# Variants of an antibody Fv against 2-iminobutanoate/2-iminopropanoate deaminase

The target is 2-iminobutanoate/2-iminopropanoate deaminase from a bony vertebrate. The site spans a strand and the loop that follows it, a second loop, and the end of a helix.

Target sequence: MSSLIRKVISTAKAPGAIGPYSQAVLVDRTLYISGQIGMNPSSGQLVPGGVTEEANQALKNMGEILKAAGCDFTNVVKTTVLLADINDFNTVNEIYKQYFKSSFPARAAYQVAALPKGGRVEIEAVAVQGPLTTA

Starting Fv: VH: EVQLVQSGAEVKKPGSSVKVSCKASGYDAGNERFSWVRQAPGQGLEWMGEINILNGKAYYAQKFQGRVTITADESTSTAYMELSSLRSEDTAVYYCAREYAVDGSAYTYWGQGTLVTVSS VL: NFMLTQPHSVSESPGKTVTISCTRSSGNIEDDPVQWYQQRPGSAPTTVIYRSKKRPSGVPDRFSGSIDSSSNSASLTISGLKTEDEADYYCQSDDSSNNIEVFGGGTKLTVL

Co-folded model of the target and the binder:
């Protein structure tokens, strides 16, 4: 039995890690994506415009990480949506739908006490490298 | 240590094809995209296309669409660029480039370049 | 898609500071991180700035990158110029919407 390869996935087109974590880790075909907040990868700051703009930027960041691993949003099988305020859920959902259009991932969503940098939303994901077929 | 090693220089006649290889070695962390960029004598860098070796999906600059084919072999961490219907204007150094990540910092590394000379 | 425009050449004396601009023709410079590559004659390019402002390990701290949203541009600044800094410099950014990489035309830096 051969060992599994643990591969760090990283791209300059998403915000760099600011602590002891990786942007994503690939083991076998499973990609574990770190929680993404609405941080602009060039400035290192949260984008202005509140939860709507932060959600869009967070998913753009996730998209770059997916692309670096040879994936896209259709490879995502699980998401977790962390909210500073649960009342933002419907607003975040409208942005989320622009990225996840079919074969929706399993999802948890809930309010937390605080998010990094005072963010309004954080989204983490698990993806599986293709090809995938729908049964 | 991160390395991108390209195949050797080639001399080609107009109308023929050339296939350049780029083998990645060292720690294989980061972005699995290989980019191909060429530089004609005295000219700037010109992007040709890219491929992700994990899914084999390629994208091409419009200028080269129909003449360039980019492929990959994931098992050997090697990307290939084939340019067909060669003209004298295709004389250039052809580079591959790839982002490598160490400790979460990903930035672009370049191969040594492959000179392709197209002459009659 | 957009273009990145750089001055054709710049020159400055050793010990001084030079800034090389990279202006984006459409969309926002902040939307897609900017890389800067140094290319000495006869050599492959090497990265001196990534993520618009970050330096790779081993690149001297006299190299810095910046973004100016009002002029829609990125800049590479080299302070304390040394003769070894004489090279061609290219900016680069991805057009993420079209899955293409865009390169500036390059700037020849002469250190007099």
């Amino acid at each position: 039995m051969s060992s599994l390869i643990r591969k760090v996935i990283s791209t300059a087109k998403a915000p760099g890690a600011i602590g002891p974590y990786s942007q994503a880790v690939l083991v076998d075909r499973t990609l574990y994506i770190s929680g993404q907040i609405g941080m602009n990868p060039s400035s290192g700051q949260l984008v202005p415009g509140g939860v709507t703009e932060e959600a869009n930027q967070a998913l753009k960041n996730m998209g770059e990480i997916l692309k670096a691993a040879g994936c896209d949003f259709t490879n995502v099988v699980k998401t977790t949506v962390l909210l500073a305020d649960i009342n933002d859920f419907n607003t975040v959902n409208e942005i989320y739908k622009q990225y996840f259009k079919s074969s929706f991932p399993a999802r948890a969503a809930y309010q937390v006490a605080a998010l990094p940098k005072g963010g309004r939303v954080e989204i983490e994901a698990v993806a599986v490298q293709g090809p995938l077929t729908t049964a | 240590e991160v390395q991108l090693v390209q195949s050797g220089a080639e001399v080609k006649k107009p109308g023929s094809s050339v296939k350049v290889s780029c083998k990645a070695s060292g720690y294989d962390a980061g972005n699995e995209r290989f980019s191909w960029v060429r530089q004609a004598p005295g000219q700037g860098l010109e992007w040709m296309g890219e491929i992700n070796i994990l899914n084999g999906k390629a994208y091409y600059a419009q200028k080269f669409q129909g003449r360039v084919t980019i492929t990959a072999d994931e098992s050997t961490s090697t990307a290939y660029m084939e340019l067909s219907s060669l003209r004298s204007e295709d004389t250039a150094v052809y580079y591959c480039a790839r982002e490598y990540a160490v400790d979460g910092s990903a930035y672009t590394y370049w191969g040594q370049g492959t000179l392709v000379t197209v002459s009659s | 898609n957009f273009m990145l425009t750089q001055p054709h050449s710049v020159s400055e004396s050793p010990g001084k500071t030079v800034t090389i601009s990279c202006t984006r023709s459409s969309g926002n410079i902040e939307d897609d991180p900017v890389q800067w590559y140094q290319q000495r004659p006869g050599s492959a390019p090497t990265t001196v700035i990534y993520r618009s402002k970050k330096r790779p390990s081993g690149v001297p701290d006299r190299f810095s990158g910046s973004i100016d949203s009002s002029s829609n541009s990125a800049s590479l600044t080299i302070s304390g110029l040394k003769t070894e800094d004489e090279a061609d410099y290219y900016c680069q950014s991805d057009d993420s919407s079209n899955n293409i990489e865009v390169f500036g035309g390059g700037t020849k830096l002469t250190v007099l």

Every structure and binding outcome here is computed, and none comes from measurement. Binder residues are marked HC (heavy chain) or LC (light chain), and unmarked residues belong to the target. Numbering is sequential along each chain.

## The target loops around A12 and P41

With LC P33→A installed, the Fv is predicted to be a far inferior binder. The CDR-L1 proline rests against target P41, whereas the alanine design cannot be placed reliably. The ring may supply both a nonpolar contact and loop rigidity. The starting Fv remains the baseline, meaning the best design so far.

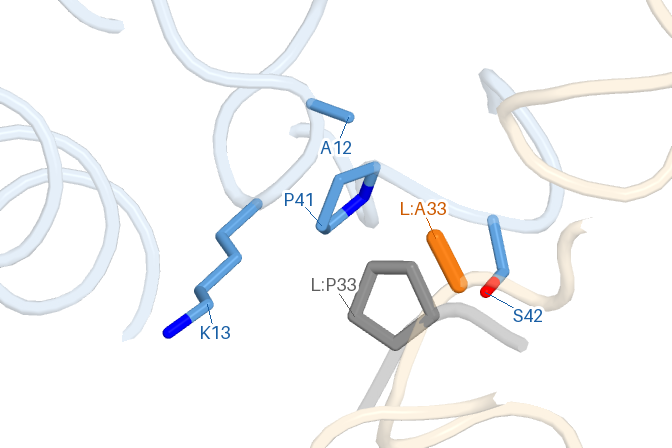
LC P33→A, with the old side chain gray, the new one orange, and target A12, K13, P41 and S42 blue. The close-ups each come from a single predicted structure, whose polar contacts are dashed; the text counts only contacts that most of the models share.

Together, HC E99→Q and HC A106→V leave predicted binding about level with the baseline. In CDR-H3, glutamine keeps the hydrogen bond to the A12 backbone but gives up glutamate's contacts with T11 and salt bridge to K13. Valine, like alanine, lies against S10 and T11, while HC E32 loses its backbone bond to A68. The pair is not adopted.

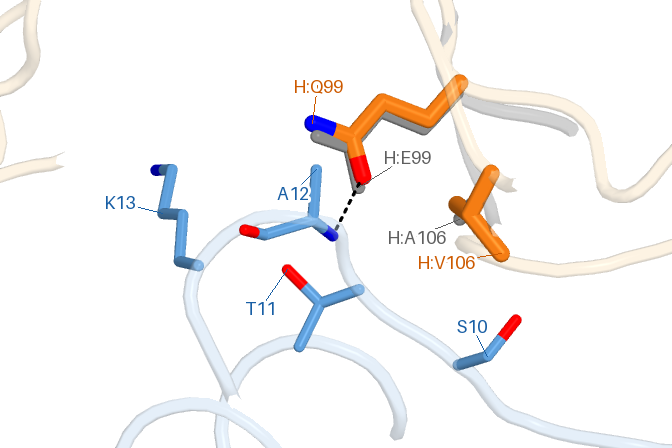
HC E99→Q and HC A106→V beside target S10 through K13.

Think of LC R51→N as a large downgrade to predicted binding. The CDR-L2 arginine touches A12 and hydrogen-bonds to the backbone of T11, A12 and A14. Asparagine is probably too short to span these groups, and no dependable complex emerges.

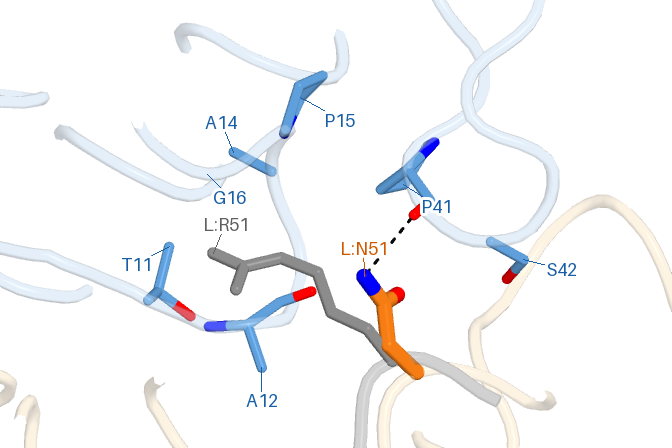
LC R51→N near target T11, A12, A14 and P41.

Variant LC R51→I is predicted to be affinity-lowering. Isoleucine contacts A12 and S42, but its hydrocarbon side chain cannot replace arginine's hydrogen bonds. HC G30 also loses its backbone bond to V8, and HC A106 its contact with S10 and T11.

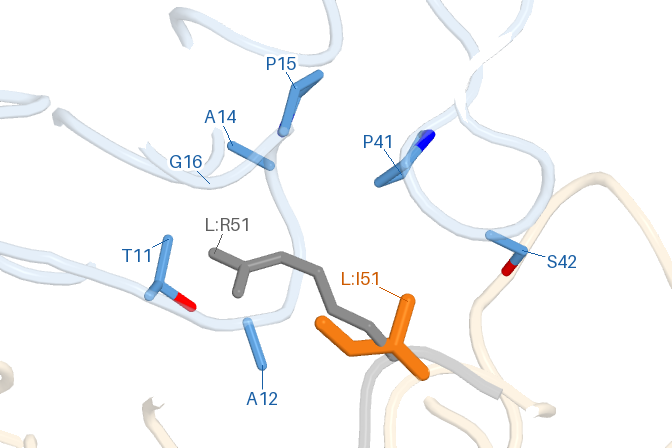
LC R51→I near target T11, A12, A14 and S42.

With HC A106→V alone installed, the Fv is predicted to be a far superior binder and becomes the baseline. Valine extends the contact from S10 and T11 to A12, plausibly filling space that alanine leaves open. The gain comes despite LC D94 nearing the like-charged E64. It also suggests that HC E99→Q cancels valine's benefit in the earlier pair.

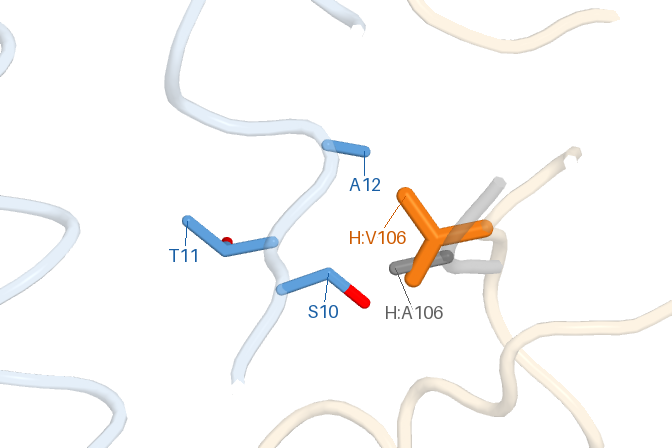
HC A106→V beside target S10, T11 and A12.

Combining LC Q35→G with LC R51→N is expected to render binding far weaker. The glutamine only grazes K13, and glycine makes no lasting contact. Asparagine trades arginine's bonds along the A12 loop for one to the P41 backbone, while HC E32 gains contact with K7. The arginine loss could suffice, given its effect alone.

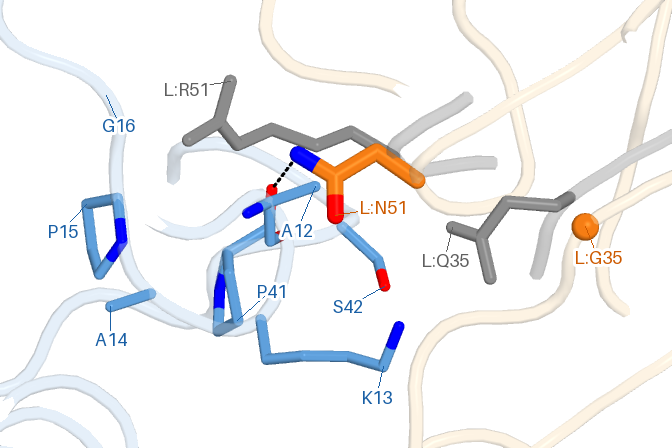
LC Q35→G and LC R51→N near target A12, K13, A14 and P41.

Pairing HC E99→Y with LC S96→Y amounts to a large downgrade in modelled binding. In the baseline, the glutamate engages T11, A12 and K13, and the CDR-L3 serine hydrogen-bonds to E64. The new design has no reliable bound arrangement. Added bulk and lost charge are plausible causes, but the edits cannot be separated.

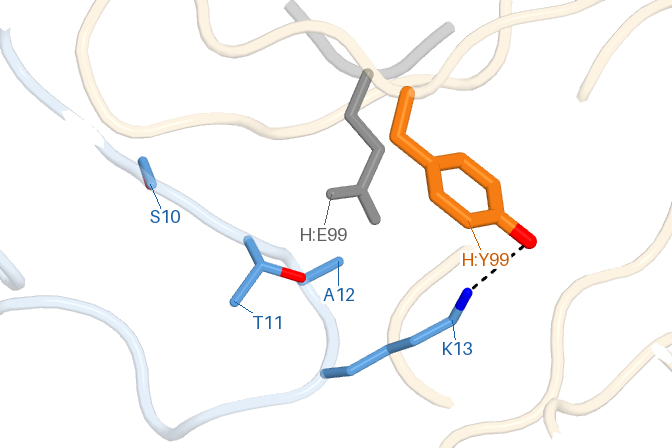
HC E99→Y beside target S10 through K13.

## The target strand and helix

The design carrying HC A29→V and HC G30→M is predicted to be strongly affinity-lowering. In CDR-H1, valine only brushes V8, as alanine does. Methionine retains glycine's backbone bond to S10 and adds contact with V8 and S10, but neighboring HC N31 loses its own backbone bond to S10. The larger side chains may distort this main-chain pairing.

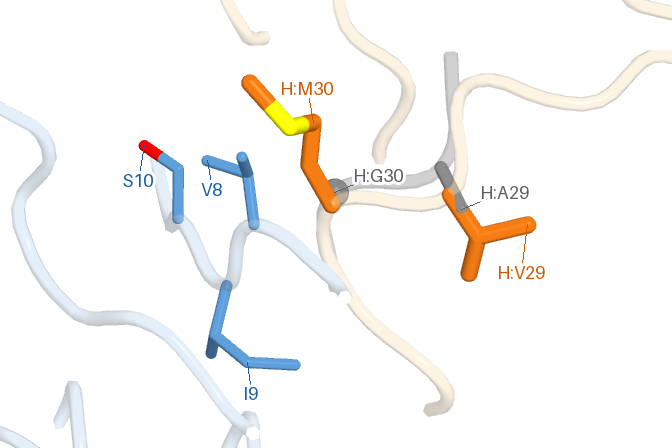
HC A29→V and HC G30→M along target V8, I9 and S10.

With HC E32→G installed, the Fv is expected to be a superior binder, and the edit enters the baseline. Glycine keeps the backbone bond to A68 but forfeits the salt bridge to K7, and HC N31 loses its backbone pairing with S10. These contacts do not explain the gain.

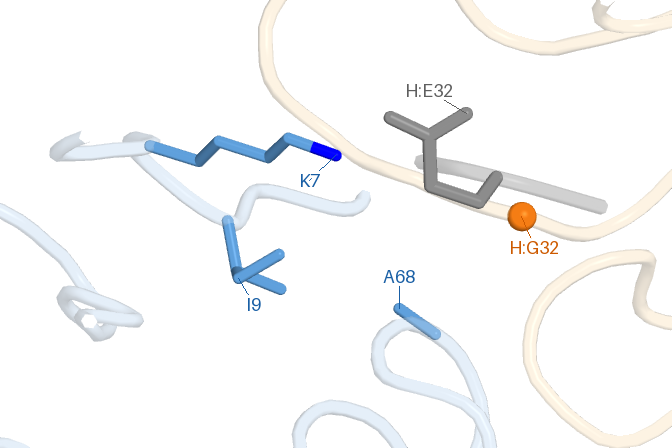
HC E32→G near target K7, I9 and A68.

HC G30→R renders the Fv less potent in predicted binding. Glycine's backbone bond, here to V8, gives way to one with S10, and arginine lies against both residues. HC V106 meanwhile loses contact with A12, suggesting that bulk beside the strand shifts the fit nearby.

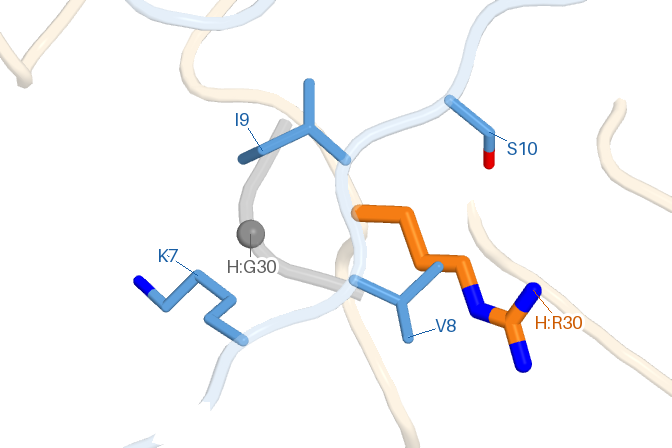
HC G30→R along target K7 through S10.

Think of LC S96→H as neutral for predicted binding. Histidine preserves serine's hydrogen bond to E64 and also reaches K60 on the helix. The extra contact brings no evident benefit, so serine stays.

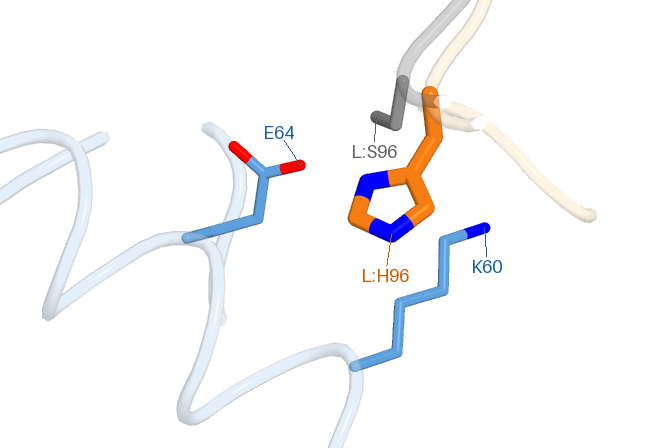
LC S96→H beside target K60 and E64.

The combination of HC G32→N and LC E30→L is predicted to be affinity-enhancing and becomes the baseline. Asparagine keeps the main-chain bond to A68 and adds a side-chain bond to that residue's backbone. Leucine, in CDR-L1, keeps a backbone bond to N40 and now also rests against it.

Nearby, HC D28 gains a salt bridge to K7. HC N31 bonds to T11 and switches from its side chain to its backbone in holding S10, while HC R33 withdraws from the like-charged K67. Either edit could account for the improvement.

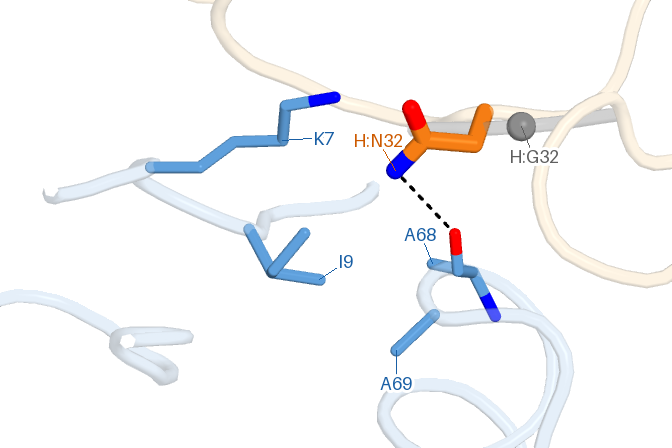
HC G32→N near target K7, I9, A68 and A69.

## The helix end and the neighboring loops

With HC L54→Y and LC R51→N installed, the Fv is computed to be a far inferior binder. The CDR-H2 tyrosine extends leucine's contact with A69 to I9 and L26, while asparagine again bonds to the P41 backbone in place of the A12 loop. CDR-H1 also loses contacts with V8, S10 and T11. The missing arginine is the likely cause, leaving tyrosine's own effect unknown.

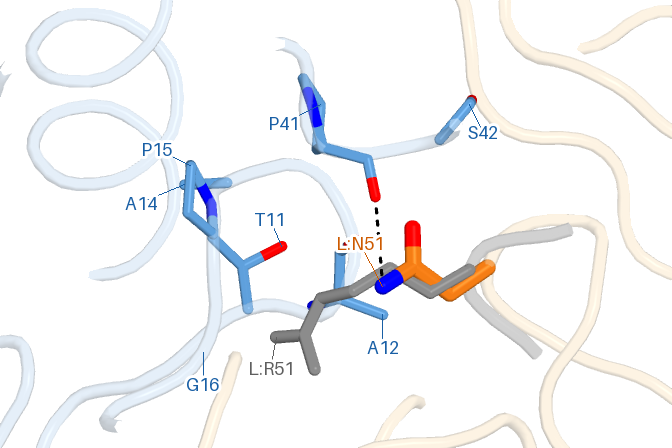
LC R51→N near target T11, A12, A14 and P41.

HC N32→Q is expected to leave the Fv about as potent a binder as the baseline. Glutamine retains the main-chain bond to A68 and exchanges the side-chain bond for contact with I9. The trade appears even, and asparagine is kept.

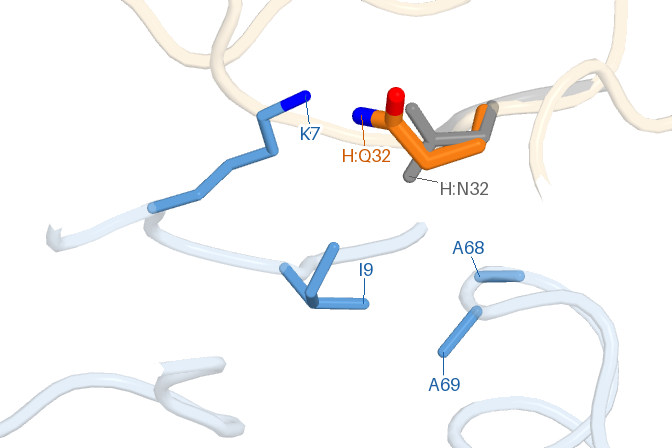
HC N32→Q near target K7, I9, A68 and A69.

HC A29→S with HC V106→L represents a downgrade to modelled binding. Serine touches V8 as alanine does, leucine reaches A12 as well as S10 and T11, and LC N99 gains a hydrogen bond to K67. However, HC E99 no longer sits snugly against T11 and A12. Leucine may crowd it, although serine could share responsibility for the decline.

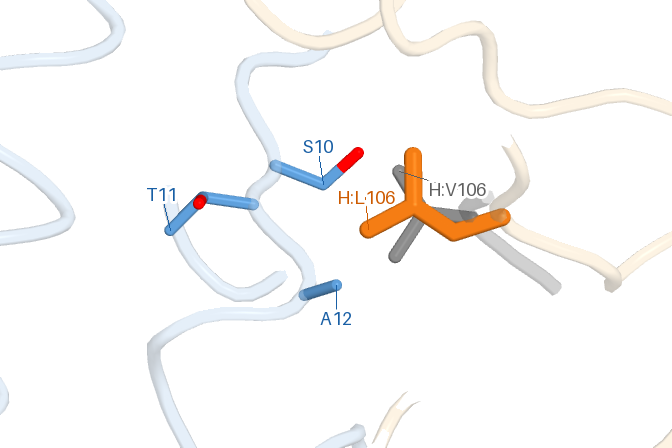
HC V106→L beside target S10, T11 and A12.

The design with LC P33→L and LC R51→L is predicted to be strongly affinity-lowering. The baseline proline contacts K13 and P41, and the arginine bonds to the A12 loop while touching P41. With leucine at both positions, the Fv has no trustworthy placement, consistent with the earlier losses at each.

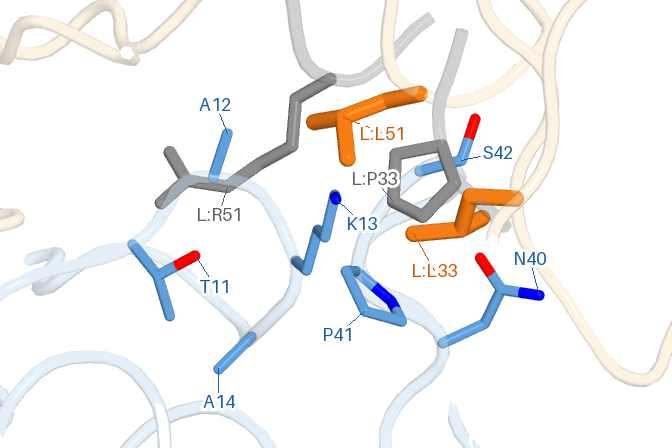
LC P33→L and LC R51→L near target A12, K13, A14 and P41.

## The whole interface

The best design overall carries HC A106→V, HC E32→N (by way of glycine) and LC E30→L. It is predicted to bind far better than the starting Fv, and its interface is modelled with confidence.

Final Fv: VH: EVQLVQSGAEVKKPGSSVKVSCKASGYDAGNNRFSWVRQAPGQGLEWMGEINILNGKAYYAQKFQGRVTITADESTSTAYMELSSLRSEDTAVYYCAREYAVDGSVYTYWGQGTLVTVSS VL: NFMLTQPHSVSESPGKTVTISCTRSSGNILDDPVQWYQQRPGSAPTTVIYRSKKRPSGVPDRFSGSIDSSSNSASLTISGLKTEDEADYYCQSDDSSNNIEVFGGGTKLTVL

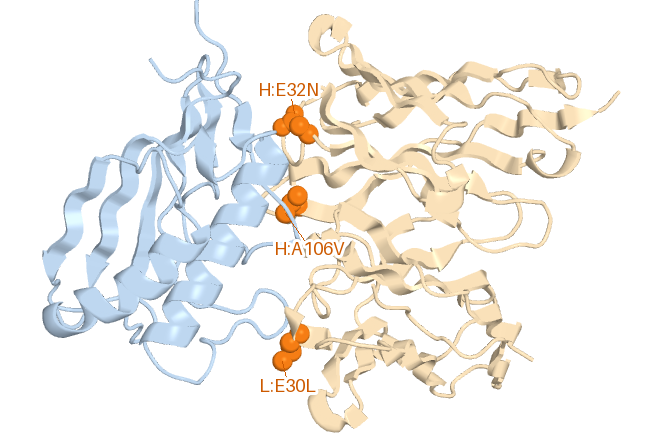
The final complex, with the target pale blue, the binder pale orange, and side chains that differ from the start as orange spheres.

The predictions favor a binder that grips the target loop from S10 to A14. This calls for LC R51, a long hydrogen-bond donor for the loop's backbone, and HC E99, an acid for T11 and K13. A compact branched side chain, HC V106, suits the adjoining surface, and the ring of LC P33 suits P41.

Along the strand, the predictions favor HC G30 and its backbone pairing. HC position 32 prefers an uncharged residue that holds A68, and the leading design pairs it with nonpolar LC L30 against N40. LC position 96 accepts serine or histidine as a partner for E64.

The edits to avoid are replacement of LC R51 or LC P33 and added bulk at HC position 30. Removing the charge of HC E99 or enlarging HC V106 also looks unfavorable, though that evidence comes only from paired edits.